The target was bacterial dihydrofolate reductase.

Target sequence: MTPRRLSILVAMAQNRVIGKDNTLPWRLPPDLKRFKALTMGHPIIMGRKTYESIGRPLPGRTSIIVTRQPDYKAEGAIVVGSLATALRTCYECADTAESFIIGGAEIFQQALTVCDRLYITEIQKDFEGDVLFPKFSQGEWRETSREKHHLDDDGLEYHFVVLDRKWN

Starting minibinder: ELTPDERFLKIRMKNFKMYFPPEEQENFMKKHGERLKNFDFDSPEDKKFLKEFRDMVVDYMYGPDEEDKKKQQ

Predicted starting complex, target first:
Amino acid sequence: MTPRRLSILVAMAQNRVIGKDNTLPWRLPPDLKRFKALTMGHPIIMGRKTYESIGRPLPGRTSIIVTRQPDYKAEGAIVVGSLATALRTCYECADTAESFIIGGAEIFQQALTVCDRLYITEIQKDFEGDVLFPKFSQGEWRETSREKHHLDDDGLEYHFVVLDRKWN
Amino acid sequence: ELTPDERFLKIRMKNFKMYFPPEEQENFMKKHGERLKNFDFDSPEDKKFLKEFRDMVVDYMYGPDEEDKKKQQ
């Protein structure tokens, strides 16, 4: 039996910004490619505002939306009232070893206490924005991978980083 | 304060301008600029356009590429 892994997948600026005006403040196509490669065929869990920013359920992935709005409808997605229900739903999807939490900040805050892995794209520049990634205890996490990259056209440096939780 | 539909269009336009190549943006705006300038959120024709625009932008940014399509058959 393969263990199920719960992961956060996030891109953040050097100043921890993850969003501005319900969108990303940067243009980073390699990050979109990494997002697709990691999530294709897997459940993705998000809050309502993140879902509305994306615009519709993503092809090839099971979209699970966490919202307290009791009659919220999202055709083609699974709508649940809590992260706990979302995680149970992912467990029942049985076909995958990994499920991804993709935002926003409130869902990340809850997920940081229970997830096994962080996939972080660390963008090596400050950006102006109105949503930040929650602070978390660095001591609970071990960096297991770091790939350093830059965009060819403007030289923007970004690192693909993987952190695994130190479960005792 | 923007309505949900107005916010939705604004987000799609921002993503379009950020991610699509400049030539494609120019061609799109030549073809659809007047519609976007005079957009009628209650018009069935403009609602259909908004859905098609959404799908174009979301598929470009997040949709499967050729490698992903092979995995799905």
């Amino acid at each position: 039996m393969t263990p199920r892994r719960l992961s956060i997948l996030v891109a953040m600026a050097q100043n921890r910004v993850i969003g501005k005006d319900n969108t990303l403040p940067w243009r980073l196509p390699p990050d979109l490619k990494r997002f697709k490669a990691l999530t294709m065929g897997h459940p993705i869990i998000m809050g309502r505002k993140t879902y509305e920013s994306i615009g519709r359920p993503l092809p090839g992935r099971t979209s699970i939306i966490v919202t307290r709005q009791p009659d919220y409808k999202a055709e083609g997605a699974i709508v649940v009232g809590s992260l706990a229900t979302a995680l149970r739903t992912c467990y029942e999807c049985a076909d995958t070893a990994e499920s991804f939490i993709i935002g926003g900040a409130e869902i990340f805050q809850q997920a940081l206490t229970v997830c096994d892995r962080l996939y972080i794209t660390e963008i090596q520049k400050d950006f102006e924005g109105d949503v930040l990634f929650p602070k978390f205890s660095q001591g609970e996490w071990r960096e297991t991978s770091r790939e350093k990259h830059h965009l060819d056209d403007d030289g923007l440096e970004y690192h693909f980083v993987v952190l695994d939780r130190k479960w005792n | 304060e923007l309505t949900p539909d107005e916010r939705f269009l604004k987000i799609r336009m921002k993503n379009f301008k950020m991610y699509f190549p400049p030539e494609e943006q120019e061609n799109f705006m030549k073809k659809h600029g007047e519609r976007l300038k005079n957009f009628d959120f209650d018009s069935p024709e403009d609602k259909k356009f908004l859905k098609e625009f959404r799908d174009m932008v979301v598929d470009y940014m997040y949709g499967p590429d050729e490698e992903d399509k092979k995995k799905q058959q």

All structures and outcomes here were computed, and none was checked by experiment.

## Step 1: positions 11 and 53

The binder mutations I11->G in helix 1 and F53->M in helix 3 decreased predicted affinity relative to the starting design. That design remained the reference, meaning the best design so far and the base for the next step.

I11 had rested against target residues N22, T23 and S53, while F53 had no consistent contact with the target. The mutant could not be placed reliably, so there were no new contacts to inspect. Glycine removes the side chain and tends to destabilize a helix, which may have been the problem, although F53->M could also have disturbed the binder's own fold.

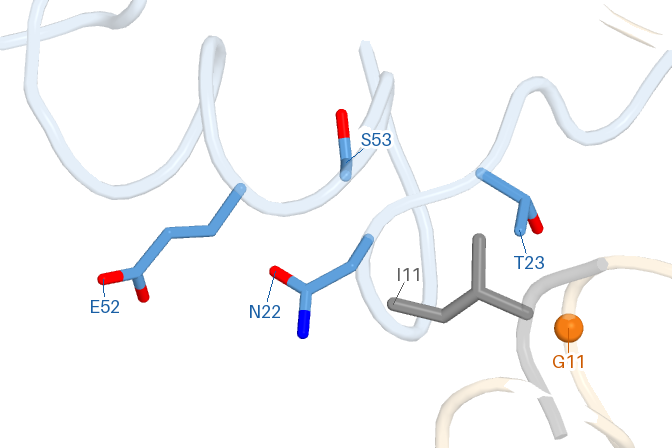
Binder mutation I11->G, with the old side chain in gray, the new residue in orange and target residues N22, T23, E52 and S53 in blue. Each close-up shows one of several predicted models, with close polar atoms joined by dashes; the text goes by what most predictions agree on, which may be fewer bonds.

## Step 2: positions 15 and 19

With N15->Y and Y19->W, both in helix 1, predicted affinity increased greatly, and the double mutant became the reference.

N15 had only grazed target T23 and S53. The longer Y15 lay against T23 and hydrogen-bonded to S53 and the backbone of target L24. Tyrosine plausibly suited this partly polar patch because it offers both a ring for packing and a hydroxyl.

W19 kept the old tyrosine's packing against target R27, P29 and L32, now with a broader ring. A hydrogen bond to the backbone of target W26 gave way to one between W19's own backbone and R27. Elsewhere, binder M18 lost its backbone hydrogen bond to R27, and binder F8 gained packing against target E52. Binder R7 formed a salt bridge with E52 but also approached the like-charged target R48. Either mutation, or both, could have driven the gain.

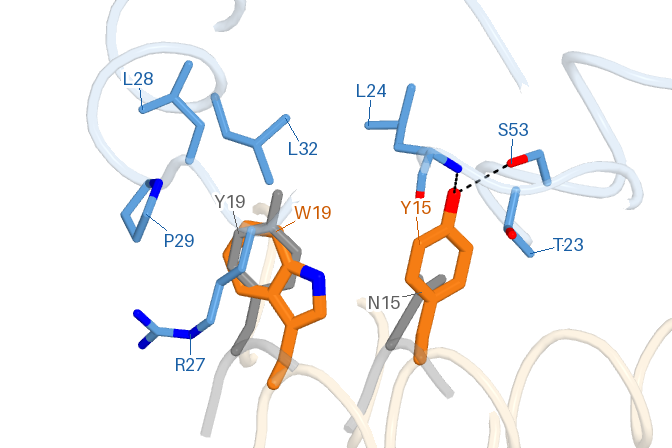
N15->Y and Y19->W among target residues T23, L24, R27, P29, L32 and S53.

## Step 3: positions 8 and 59

Pairing F8->M in helix 1 with D59->T in helix 3 increased predicted affinity, so both were carried forward.

F8 had leaned on target E52 and G55, whereas M8 found no lasting partner. At position 59, a salt bridge to target R56 became a hydrogen bond. These local changes did not explain the gain. One possible contribution was indirect: binder R12, already bonded to the backbone of target S53, now also reached that of I54.

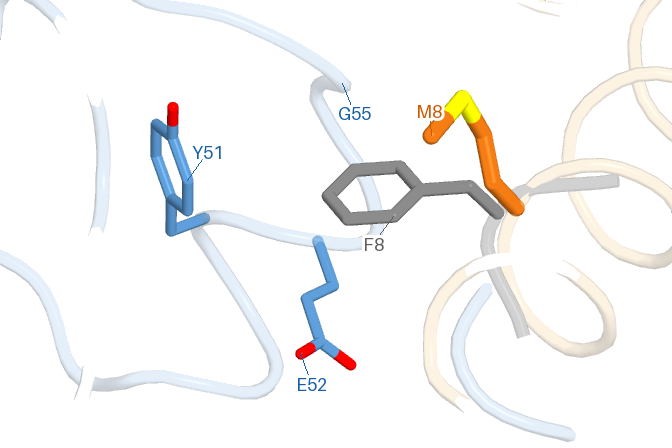
F8->M beside target residues Y51, E52 and G55.

## Step 4: positions 12 and 68

R12->M in helix 1 and D68->E in helix 4 brought a large decrease in predicted affinity. Neither was kept.

R12 had hydrogen-bonded to the backbone of target S53 and I54. Methionine has no side-chain donor and only brushed those residues. D68 had packed against target K36 and formed a salt bridge with it, but E68, despite its identical charge, made only glancing contact with target K36, A37 and M40. Binder I11 also slipped off target N22 and E52, and new contacts from binder M18, R54 and V58 evidently did not compensate. Both mutated sites lost interactions, so the cost could not be assigned to one.

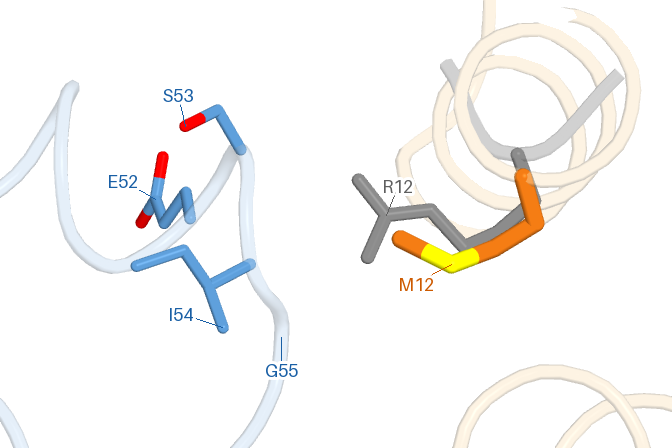
R12->M next to target residues E52, S53, I54 and G55.

## Step 5: positions 54 and 64

After R54->E in helix 3 and P64->A in the following loop, predicted affinity decreased sharply, leaving the reference unchanged.

R54 had lain against target G55 and R56, which E54 hardly reached. A glutamate near a target arginine looks attractive on paper, yet no salt bridge appeared, and the longer side chain's packing may have mattered more than charge. P64 had only skimmed target K36, and A64 had no stable contact, though losing proline could have loosened the loop. Binder I11 also lost its packing against target S53.

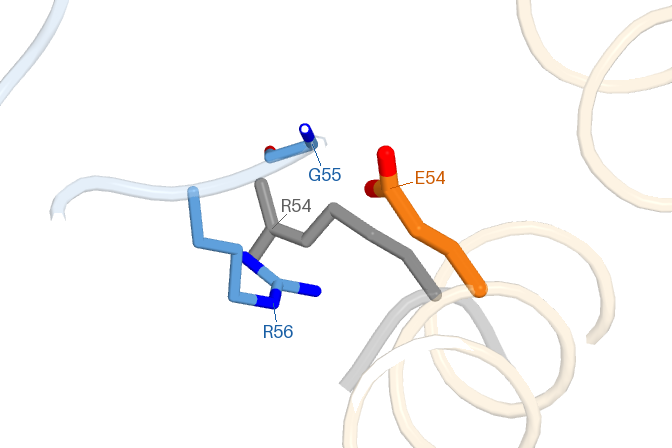
R54->E with target residues G55 and R56.

## Step 6: position 55

The single mutation D55->Y in helix 3 decreased predicted affinity and was dropped.

Tyrosine packed against target R56 where aspartate had made a salt bridge. Binder R54 lost its packing against target G55 and R56, and binder R12 its bond to the target I54 backbone, although binder R7 and M8 gained packing around target E52. The likely reading is that a negative charge served this position better than a bulky ring.

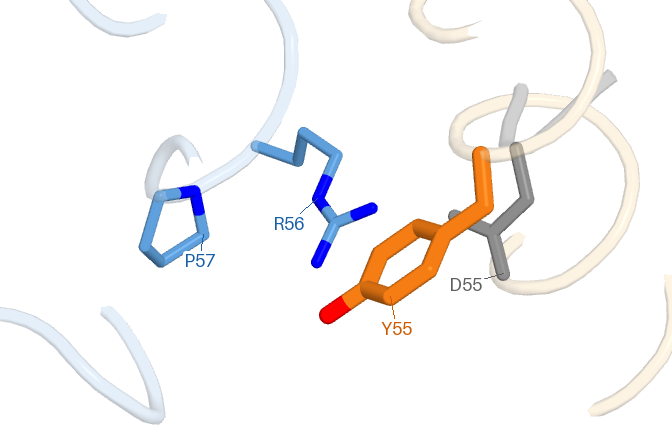
D55->Y alongside target residues R56 and P57.

## Step 7: position 12

R12->T was made alone, and predicted affinity decreased steeply. The reference kept its arginine.

The hydrogen bonds to the backbone of target S53 and I54 disappeared, and T12 made no persistent contact. Threonine can donate a hydrogen bond but was probably too short to span the gap. The surrounding shifts matched those in step 4, including binder I11 leaving target N22 and E52. Replacing R12 was thus enough by itself to cause a large loss.

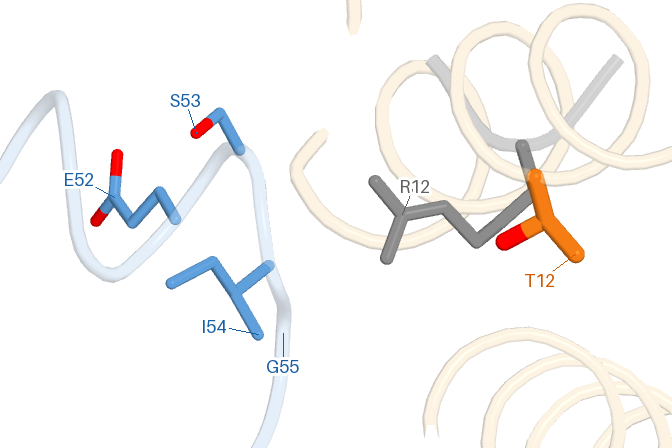
R12->T near target residues E52, S53, I54 and G55.

## Step 8: position 15

Y15->K in helix 1 caused a large decrease in predicted affinity and was not retained.

Lysine still hydrogen-bonded to target S53, including its backbone, but lacked the tyrosine's packing against target T23 and its bond to the L24 backbone. Binder I11 also lost contact with target E52, and binder T59 its hydrogen bond to target R56. Reaching S53 was apparently insufficient, and the rigid ring may have helped by tying both stretches of the target to one side chain.

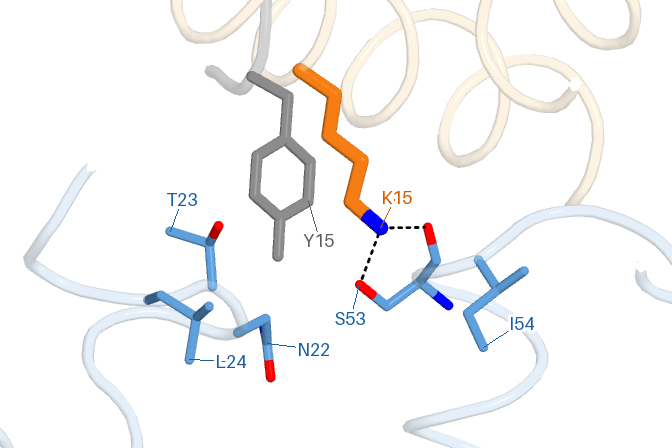
Y15->K amid target residues N22, T23, L24, S53 and I54.

## Step 9: positions 18 and 62

When M18->D in helix 1 was combined with Y62->W in helix 3, predicted affinity decreased greatly. Both were discarded.

M18 had rested on target W26 and R27. The short, charged D18 scarcely met R27 and formed no salt bridge. W62 covered the same hydrophobic target residues as Y62, namely L32, F35, I54 and L58, and its backbone added a hydrogen bond to target R61. Despite some new packing elsewhere, binder K14 lost a salt bridge to target D21, and binder Y15 its bond to target L24. The losses clustered on helix 1, which suggested M18->D as the cause without clearing the tryptophan.

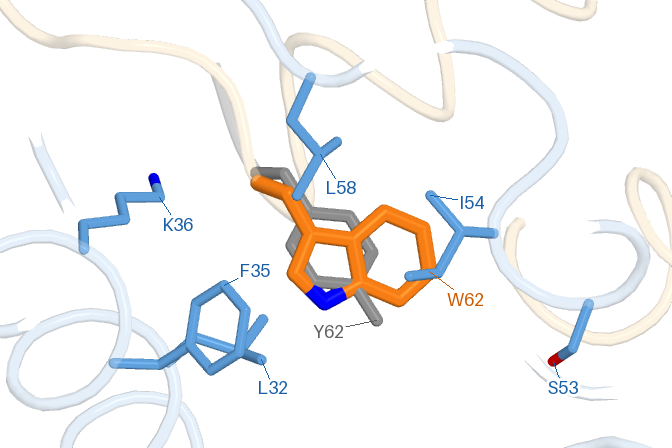
Y62->W with target residues L32, F35, I54 and L58.

## Step 10: position 63

G63->E, in the loop after helix 3, produced a large increase in predicted affinity and entered the reference.

Glycine had offered only a backbone hydrogen bond to target K36. Glutamate packed against target K36 and P59 and formed salt bridges with K36 and R61. Binder Q72 in helix 4 also gained packing against target P29 and a backbone hydrogen bond to target R27. This gain belonged to a single mutation, most likely because it put a negative charge within reach of a positive patch where the binder had had no side chain.

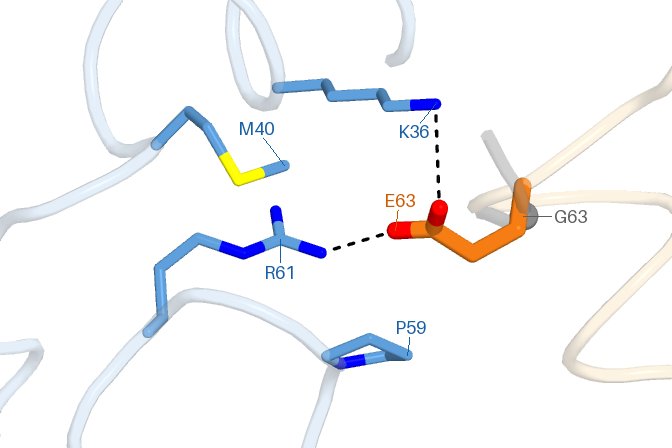
G63->E beside target residues K36, M40, P59 and R61.

## Step 11: positions 19 and 72

Together, W19->E in helix 1 and Q72->I in helix 4 decreased predicted affinity by a wide margin, and the reference stood.

W19 had covered target R27, P29 and L32, with Q72 also engaging R27 and P29. No dependable bound arrangement emerged for the mutant. A carboxylate would be expected to fit poorly against proline and leucine, even with an arginine nearby, but its effect could not be separated from that of Q72->I.

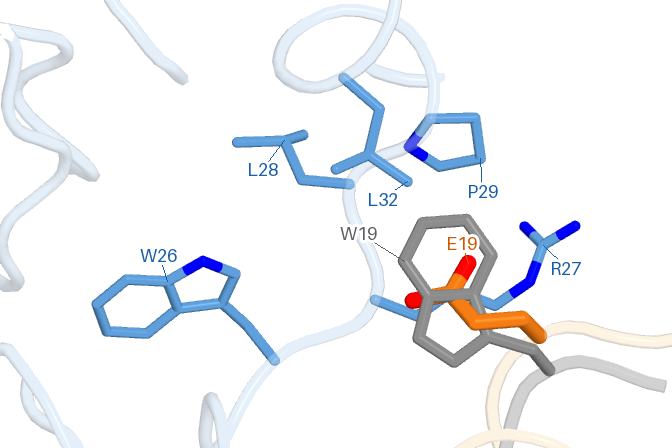
W19->E near target residues W26, R27, P29 and L32.

## Step 12: position 12

The charge reversal R12->E strongly decreased predicted affinity and was set aside.

In the reference, R12 hydrogen-bonded to the backbone of target E52, S53 and I54. The mutant gave no trustworthy complex, so the explanation rests on chemistry. Glutamate cannot normally donate hydrogen bonds to backbone carbonyls, and it may also have been repelled by target E52.

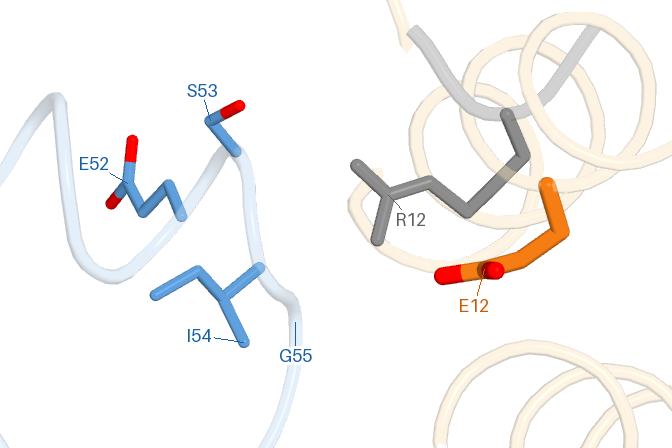
R12->E with target residues E52, S53, I54 and G55.

## Step 13: position 19

With W19->F, predicted affinity decreased sharply, so tryptophan stayed.

Phenylalanine touched the same target residues, R27, P29 and L32, and the visible differences lay elsewhere on helix 1. Binder I11 and R12 lost their contacts with target E52, and binder K14 its salt bridge with target D21, while binder Y15 and M18 gained contacts. The larger indole may have filled this site more fully and held the helix in a better position. That would also fit step 2, where tryptophan replaced tyrosine.

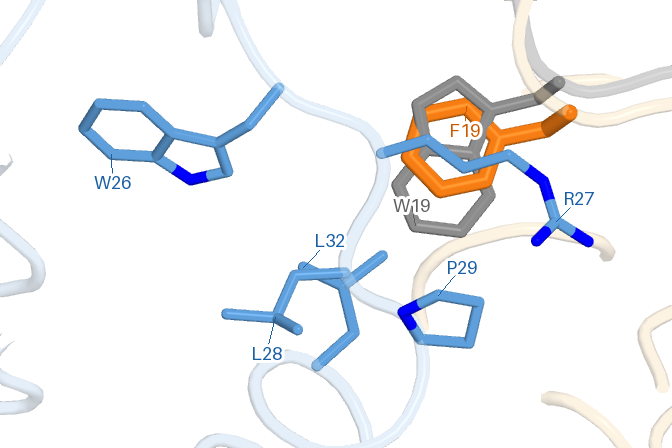
W19->F next to target residues W26, R27, P29 and L32.

## Step 14: positions 12 and 59

R12->Y in helix 1 plus T59->V in helix 3 led to a large decrease in predicted affinity. Neither was carried forward.

Y12 preserved the hydrogen bonds to the backbone of target E52, S53 and I54 and extended them to G55. V59, similar in shape to threonine but without its hydroxyl, lost the hydrogen bond to target R56. Binder I11 came away from target E52 and S53, and binder K14 lost its salt bridge to target D21. Keeping the backbone bonds was therefore not enough. The cost may have come from the missing positive charge, the ring's bulk or the valine.

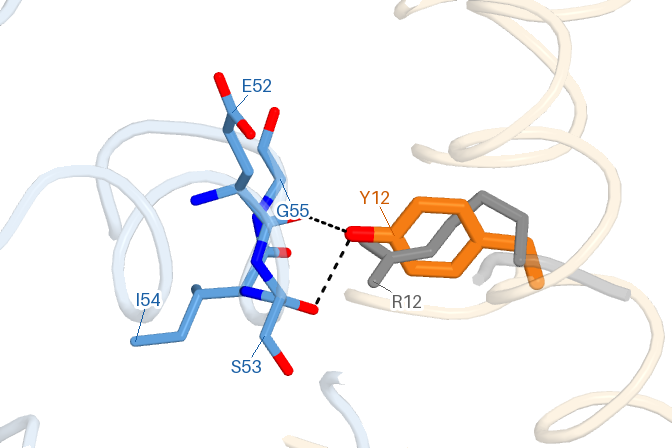
R12->Y alongside target residues E52, S53, I54 and G55.

## Step 15: positions 12 and 62

Combining R12->Y with Y62->D in helix 3 decreased predicted affinity greatly, and the reference was retained.

R12 had bonded to the target backbone from E52 to I54, and Y62 had covered target L32, F35, I54 and L58. The mutant could not be positioned with confidence. Since Y12 had allowed a defined complex in step 14, suspicion fell on placing a small, charged aspartate against a hydrophobic patch, though Y62->D was never tested alone.

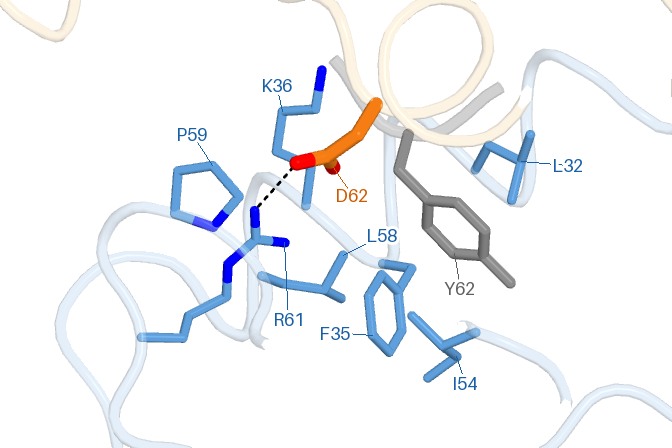
Y62->D among target residues L32, F35, I54 and L58.

## What the predictions favored

The best design came from step 10. It carried F8->M, N15->Y, Y19->W, D59->T and G63->E, and its predicted affinity was far above that of the start.

Final sequence: ELTPDERMLKIRMKYFKMWFPPEEQENFMKKHGERLKNFDFDSPEDKKFLKEFRDMVVTYMYEPDEEDKKKQQ

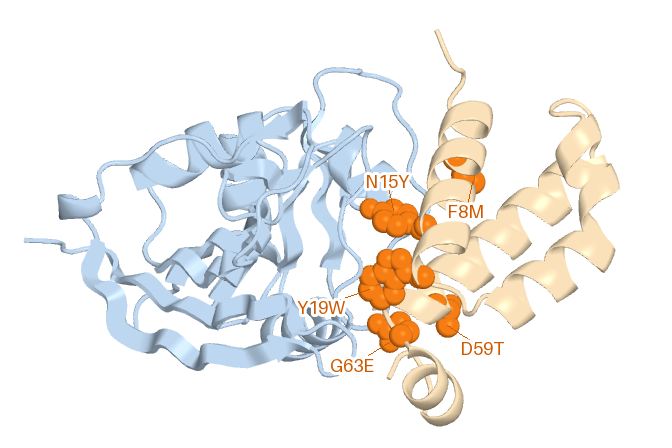
The whole final complex, with the target in pale blue, the binder in pale orange and the side chains that differ from the start as orange spheres.

On binder helix 1, the predictions favored arginine at 12 as a long donor to the target backbone from E52 to I54, tyrosine at 15 to link target T23, L24 and S53, and tryptophan at 19 over target R27, P29 and L32. Single mutations supported each of these. Nonpolar packing from binder I11 and M18 also appeared useful, though both were changed only in pairs.

On helix 3 and the following loop, the predictions favored acidic residues that actually reached the target's positive charges: binder D55 for target R56, and binder E63 for target K36 and R61. With less direct evidence, they also favored a tyrosine at binder position 62 on the hydrophobic patch, a long side chain at 54 and a hydrogen-bonding one at 59.

The changes to avoid were shortening or reversing the charge of binder R12, giving up the ring at 15, shrinking the ring at 19 and trading the salt bridge at 55 for bulk. Acidic residues at the binder's packing positions 18, 19, 54 and 62 also looked unfavorable, since each appeared in a double mutant with much lower predicted affinity.